User: What chemical problem does this site on a DUF6984 family protein from Flavobacteriaceae pose for an antibody Fv?

The target sequence is: MEAKRDLKIEEYQLLENMLKELKEYDFNLNELKVVDMLDGGMGSLYIVNALKTREERKMNKAIIEKQFYDVDDVPISVSINIDTDGNLFELDIWRVDFNPIINFPKYP

The starting Fv is: VH: QVQLQQSGAELVKPGASVKLSCKASGYTFLDYDIYWVKQRPGQGLEWIGEIKPQFSEANFNEKFKSKATLTVDKSSSTAYMQLSSLTSEDSAVYYCTRGRLGKYWGQGTLVTVSA VL: DIQMTQSPASLSVSVGETVTITCRASENVSFLLAWYQQKQGKSPQLLVYAVDYLADGVPSRFSGSGSGTQYSLKINSLQSEDFGSYYCQHLHRLPYTFGGGTKLEIK

Backbone model:
């Protein structure tokens, strides 16, 4: 069992600002628990669900995807994914050269 | 220094199963997914699926979901792919790669399914 | 699934010529496109990632371009070591499918 934790302020801000672009979704980000995904230093998060374990859940789709740039101008892709029940599942972060991110993405 | 060492060639009969291995070294095994790719003789590359060692979790191309089973042994830094109910369509070279971007490839394992 | 349509399927060209290989995605892949070279009997090797970034050690005669659903790999002044097969792959969302390949042969 990976250790779950609260969102860091920069993680909360990224999620909140990206989700505000989606009129059809209204997720409560307060008290969310996350697990750091071991993805080569990309900063991706699994979003814990109170009713189901990860094994009981299935990823459905990204509901929003945005491109950011790291401090060295290498693109970073960020997606927010939901499960098949429509609940938040992952914050997927990927620096396109597969090196660790330098700075966590910030919404402009 | 990152290396993916795959198991040796397999000659198997139709209807059997085979388990291929991909031993990783030169990096922290939990930090990266392992992808598997199929290539039939003289044909292109097909993405089979991935396994996330952190969660022992596999995701598949739907085409291969009933054919392949992906597992890991974290203690030996080894990923496995089992192919079941073999037919001549499964005769191919199978590669493992580390992570989403194919910077590091195993040398491939030839599977030949012959009566 | 995102389908990757690669063309041409094969090309017969001479050393010194310039070639362009195209890859069309069935939907936007948002920079997340890679190109691989494969020599006969060898594992694929990364050439280009994120549309237009060259992998380490790849000669500058290779270049990638494109956006959205349409992408290209260009080889200027083709060398004898460039013959082989070329594949595009998107890395946008699962499954990470490949194009059908382009076999580049000496004329």
């Amino acid at each position: 069992m990976e250790a779950k934790r609260d969102l860091k302020i920069e993680e909360y801000q990224l999620l909140e600002n990206m989700l505000k672009e989606l009129k059809e979704y209204d997720f409560n980000l307060n008290e969310l628990k996350v697990v750091d995904m071991l993805d080569g230093g990309m900063g991706s998060l699994y979003i814990v669900n109170a009713l189901k374990t990860r094994e009981e859940r299935k990823m459905n789709k990204a509901i929003i995807e945005k491109q950011f740039y790291d401090v060295d101008d290498v693109p970073i892709s960020v997606s927010i994914n939901i499960d098949t029940d429509g609940n938040l599942f992952e914050l997927d972060i990927w620096r396109v050269d597969f090196n660790p991110i330098i700075n966590f993405p910030k919404y402009p | 220094q990152v290396q993916l060492q795959q198991s040796g060639a397999e000659l198997v009969k139709p209807g059997a199963s085979v388990k291929l291995s991909c031993k990783a070294s030169g990096y922290t095994f939990l930090d990266y997914d392992i992808y598997w790719v199929k290539q039939r003789p003289g044909q292109g590359l097909e993405w089979i699926g991935e396994i996330k060692p952190q969660f022992s979790e596999a995701n598949f191309n739907e085409k291969f979901k009933s054919k392949a089973t992906l597992t890991v042994d974290k203690s030996s830094s080894t990923a496995y792919m089992q192919l079941s109910s073999l037919t001549s369509e499964d005769s191919a070279v199978y590669y493992c790669t580390r992570g989403r971007l194919g910077k590091y490839w195993g040398q491939g394992t030839l599977v030949t399914v012959s009566a | 699934d995102i389908q990757m349509t690669q063309s041409p399927a094969s090309l017969s060209v001479s050393v010194g010529e310039t070639v362009t290989i195209t890859c069309r995605a069935s939907e936007n892949v948002s920079f997340l496109l890679a190109w691989y070279q494969q020599k006969q009997g060898k594992s694929p090797q990364l050439l280009v990632y994120a549309v237009d970034y060259l992998a380490d050690g790849v000669p500058s005669r290779f270049s990638g371009s494109g956006s959205g659903t349409q992408y290209s790999l260009k080889i200027n002044s083709l060398q004898s070591e460039d013959f082989g097969s070329y594949y595009c792959q998107h890395l946008h969302r699962l499954p990470y499918t490949f194009g059908g390949g382009t076999k580049l042969e000496i004329k």

Model: The site mixes greasy and charged groups across strands, loops and part of a helix. A binder has to cover exposed hydrophobic side chains while finding partners for nearby acids, an arginine and open backbone. All structures and binding effects here are a model's predictions, not measurements.

Numbering is sequential along each chain. H: and L: mark the binder's heavy and light chains, and residues without a prefix are the target's. Each variant is compared with the parent sequence, the best design up to that point.

User: What happens with H:Q54V and L:H92N together?

Model: The pair is expected to reduce affinity sharply. In the parent sequence, H:Q54 in CDR-H2 hydrogen-bonds to the backbone of D36 and L38, while L:H92 in CDR-L3 hydrogen-bonds to E65. Valine has no polar side chain, and asparagine may be too short. However, the variant has no reliable pose, so its contacts are unknown, and neither edit can be singled out.

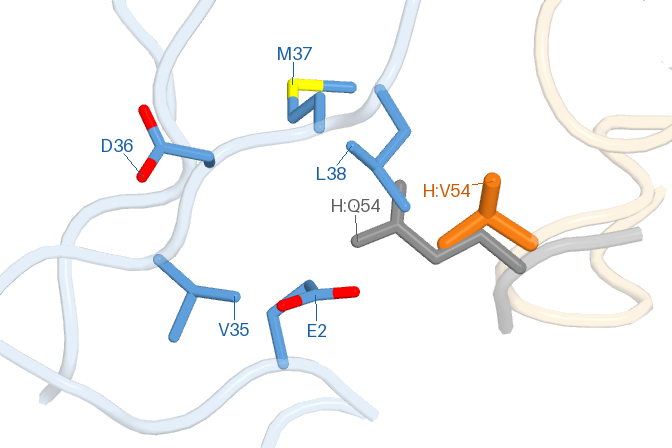
H:Q54V near D36, M37 and L38, with the old side chain gray, the new one orange and target residues blue. Only one of the repeated predictions is pictured each time, with dashes for its possible hydrogen bonds; the text counts only contacts that most of the models share.

User: And H:L101P, in CDR-H3?

Model: This edit is expected to reduce affinity. The leucine only grazes W94 and V96. Proline rests against F98, but H:Y32 loses its contact with G40. The rigid ring may constrain the loop in a way that disturbs its neighbors.

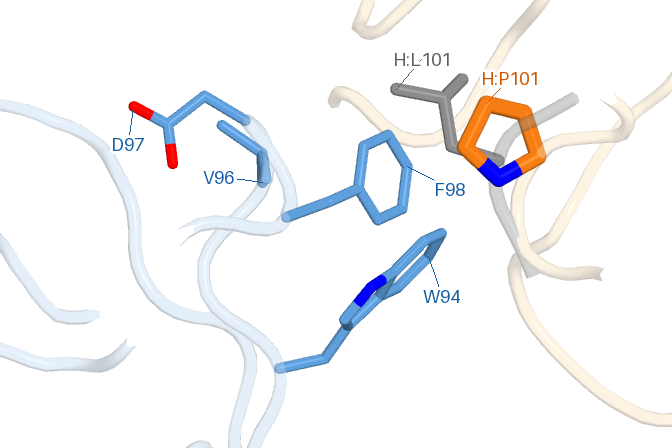
H:L101P with W94, V96, D97 and F98.

User: How about H:L30A with H:E57D?

Model: Predicted affinity is about unchanged, so the parent sequence stays. Alanine in CDR-H1 gives up most of the leucine's packing on L38, while aspartate in CDR-H2 keeps the salt bridge to R54. Elsewhere, H:K52 meets M37 and L:Y53 hydrogen-bonds to the D73 backbone. Both shorter side chains may be tolerated, or gains and losses may cancel.

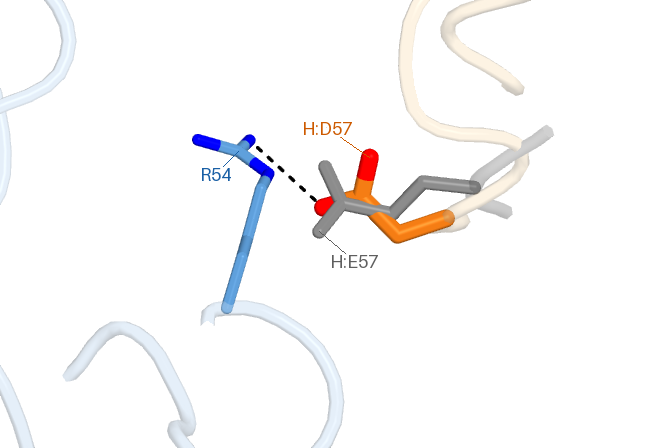
H:E57D beside R54.

User: What does H:Y32M do in CDR-H1?

Model: It is expected to reduce affinity. The tyrosine lies against G40 and F98, whereas methionine only brushes L38, D39 and G40. Glycine leaves the backbone exposed, and a flat ring probably covers it better than a flexible chain does.

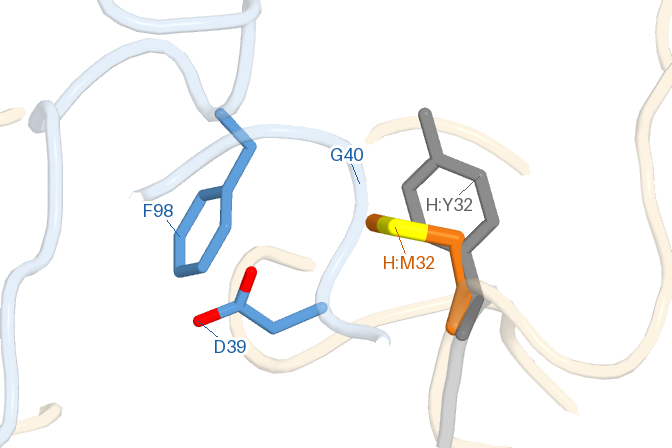
H:Y32M with D39, G40 and F98.

User: And H:Y32V?

Model: Reduced affinity is expected here too. Valine seems too short to reach G40 or F98 and makes only a glancing contact with L38. H:L30 also comes away from L38.

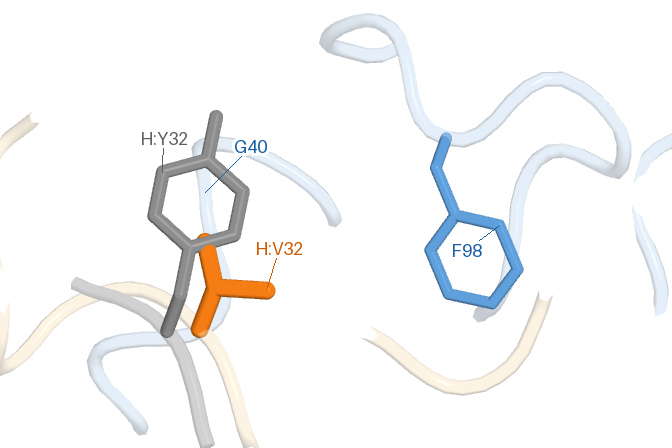
H:Y32V with G40 and F98.

User: What about L:Y53R, in CDR-L2?

Model: This edit is expected to enhance affinity, and the variant becomes the parent sequence. The tyrosine packs against P75, while arginine lies along V74. L:L91 shifts from W94 to F98, and L:Y49 leaves V96. A positive charge may suit the neighborhood of D73, although no salt bridge is predicted.

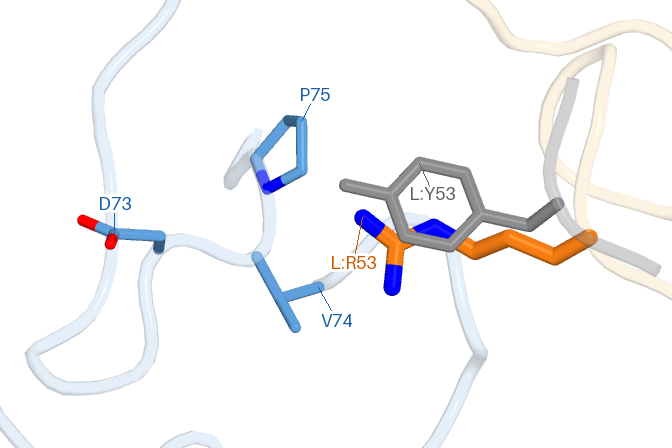
L:Y53R with D73, V74 and P75.

User: How does H:F55I fare in CDR-H2?

Model: The model expects it to reduce affinity. In the current parent sequence, the phenylalanine spans M1, M37 and R54, but isoleucine keeps only R54. H:L30 loses L38, and several light-chain contacts rearrange. A compact, branched side chain apparently cannot cover as much of this patch as a ring.

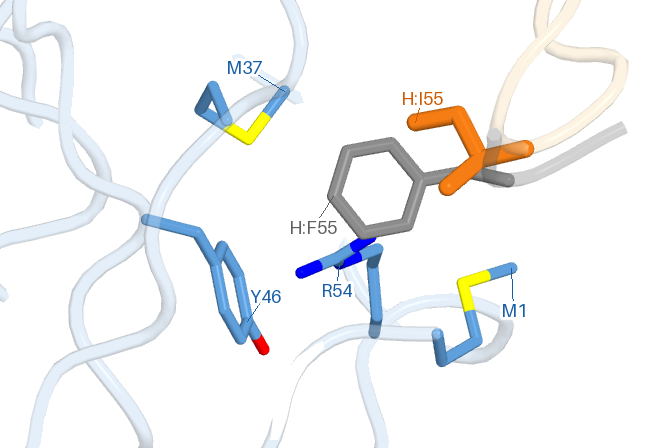
H:F55I with M1, M37, Y46 and R54.

User: What if H:L30A is combined with H:L101P?

Model: Together they are expected to reduce affinity. Alanine again nearly loses L38. H:L101 already touches F98 in this parent sequence, so proline's contact there adds nothing new. The result fits the earlier cost of proline alone, though the alanine may contribute.

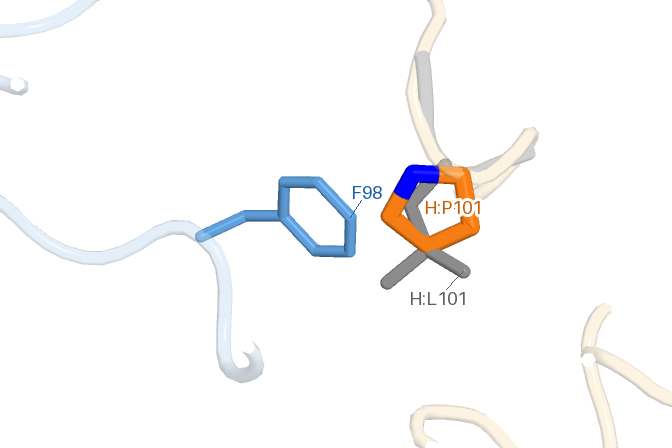
H:L101P beside F98.

User: And L:A50G, in CDR-L2?

Model: Enhanced affinity is expected, so this edit is carried forward. Alanine presses against V96, which glycine hardly reaches. Meanwhile, H:K103 gains a hydrogen bond to the D97 backbone, H:Y32 regains F98 and L:F31 meets S77, though a few other packing contacts go. Removing the methyl group may let the surrounding loops settle more favorably.

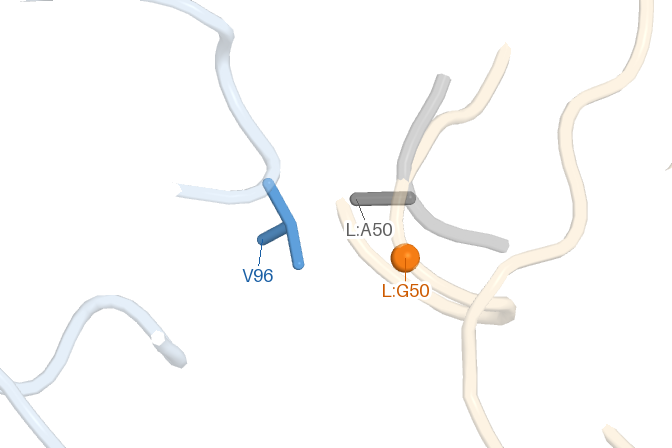
L:A50G beside V96.

User: What comes of H:F55W with L:L91F?

Model: The combination is expected to enhance affinity, and both edits enter the parent sequence. Tryptophan keeps M37 and R54 and extends to Y46. In CDR-L3, phenylalanine packs against W94, as the leucine does in the preceding design. A backbone hydrogen bond between H:D31 and D39 is lost. Larger aromatic faces plausibly fill both spots better, but the credit cannot be divided between them.

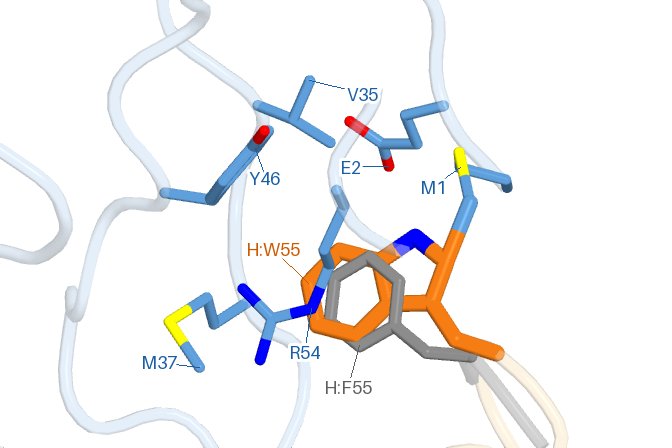
H:F55W with M37, Y46 and R54.

User: What about L:G50I?

Model: That is expected to reduce affinity greatly. Isoleucine makes the contact with V96 that glycine mostly lacks, but H:K103 loses its hydrogen bonds to N99 and the D97 backbone, and H:Y32 loses F98. With glycine also ahead of alanine, bulk here seems to hold this target loop away from the heavy chain.

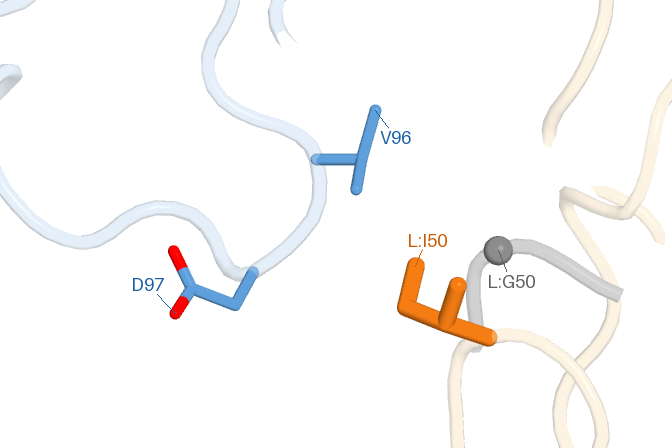
L:G50I with V96 and D97.

User: And H:Y32L?

Model: The edit is expected to reduce affinity by a wide margin. Leucine still touches G40 and F98, and H:D31 even recovers its backbone hydrogen bond to D39, so the contacts do not explain the drop. Since methionine and valine also fall short, the tyrosine's flat ring or its hydroxyl may matter in itself.

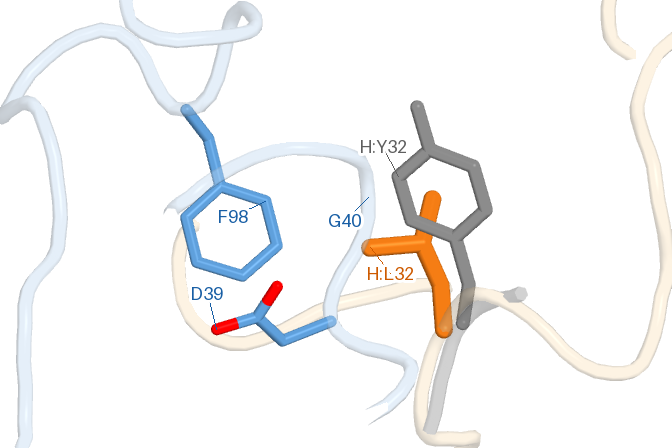
H:Y32L with D39, G40 and F98.

User: What does H:D33P do in CDR-H1?

Model: It is expected to reduce affinity. The aspartate sits close to the like charge of D39, but also packs against it and makes a backbone hydrogen bond with it. Proline loses these interactions and only skims F98, while H:L101 leaves F98 and H:K52 nears the like charge of R54. Proline lacks a backbone NH and restricts the loop, which may outweigh any relief from acid repulsion.

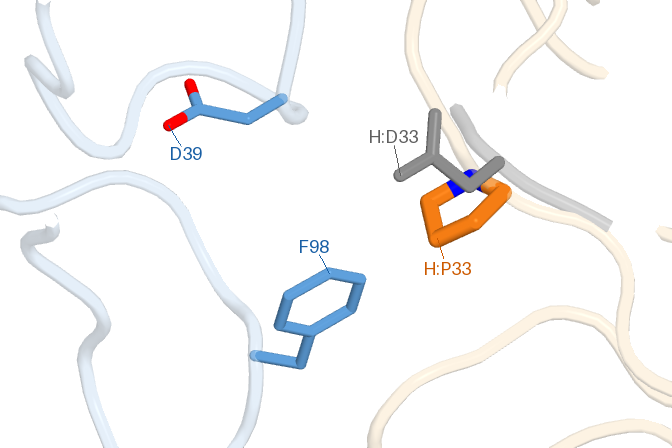
H:D33P with D39 and F98.

User: How about H:W55Y?

Model: Tyrosine is expected to reduce affinity. It keeps R54 and picks up M1, but gives up the tryptophan's contacts with M37 and Y46. Being aromatic is apparently not enough, and the breadth of the indole probably counts.

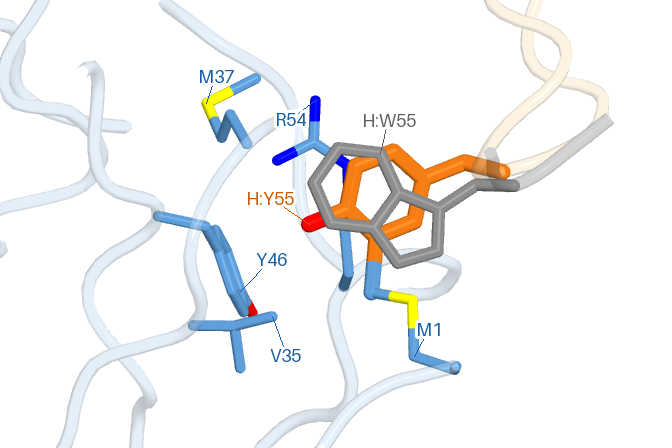
H:W55Y with M1, M37, Y46 and R54.

User: And H:W55Q?

Model: This variant is expected to reduce affinity steeply. It has no trustworthy pose, so the glutamine's contacts cannot be described. Losing the broad ring over M37, Y46 and R54 is a plausible cause, consistent with the isoleucine and tyrosine results.

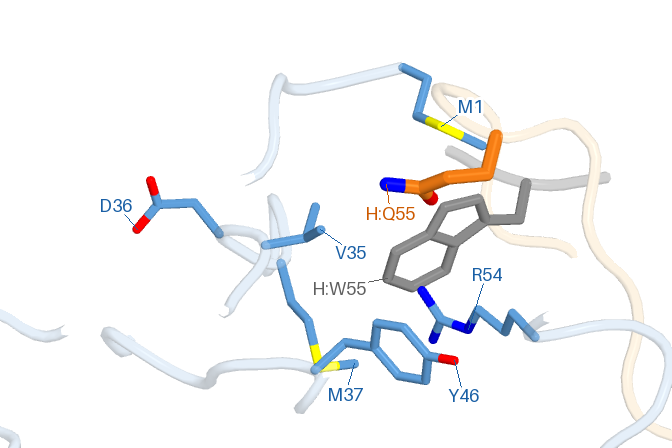
H:W55Q with M37, Y46 and R54.

User: Which design comes out best overall?

Model: The one carrying H:F55W, L:A50G, L:Y53R and L:L91F. It is expected to enhance affinity greatly relative to the start, and its interface is predicted with confidence.

Its sequence is: VH: QVQLQQSGAELVKPGASVKLSCKASGYTFLDYDIYWVKQRPGQGLEWIGEIKPQWSEANFNEKFKSKATLTVDKSSSTAYMQLSSLTSEDSAVYYCTRGRLGKYWGQGTLVTVSA VL: DIQMTQSPASLSVSVGETVTITCRASENVSFLLAWYQQKQGKSPQLLVYGVDRLADGVPSRFSGSGSGTQYSLKINSLQSEDFGSYYCQHFHRLPYTFGGGTKLEIK

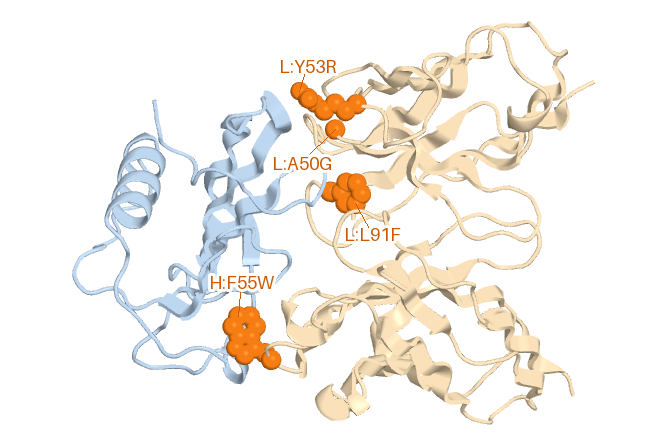
The whole final complex, with the target pale blue, the binder pale orange and side chains that differ from the start as orange spheres.

User: So what does this target want from a binder?

Model: The predictions favor broad aromatic side chains on its exposed patches: tryptophan at H:55 across M37, Y46 and R54, and tyrosine at H:32 over G40 and F98. Phenylalanine at L:91 covers W94, though its benefit is seen only alongside H:F55W. They also favor glycine at L:50, leaving room beside V96, and arginine at L:53, which in the final model packs against P75 and hydrogen-bonds to the D73 backbone.

Polar partners complete the modelled interface. H:Q54 and H:D33 engage the stretch from D36 to D39, H:K103 binds N99 and the D97 backbone, and L:H92 meets E65. An acid at H:57 pairs with R54, and H:R100 with D92. These contacts look worth preserving, although most are not tested individually.

The predictions argue against aliphatic replacements at H:32, smaller or polar side chains at H:55, proline at H:33 or H:101, and replacing H:Q54 and L:H92 together with valine and asparagine. They also disfavor bulk at L:50, where added packing comes with the loss of hydrogen bonds nearby.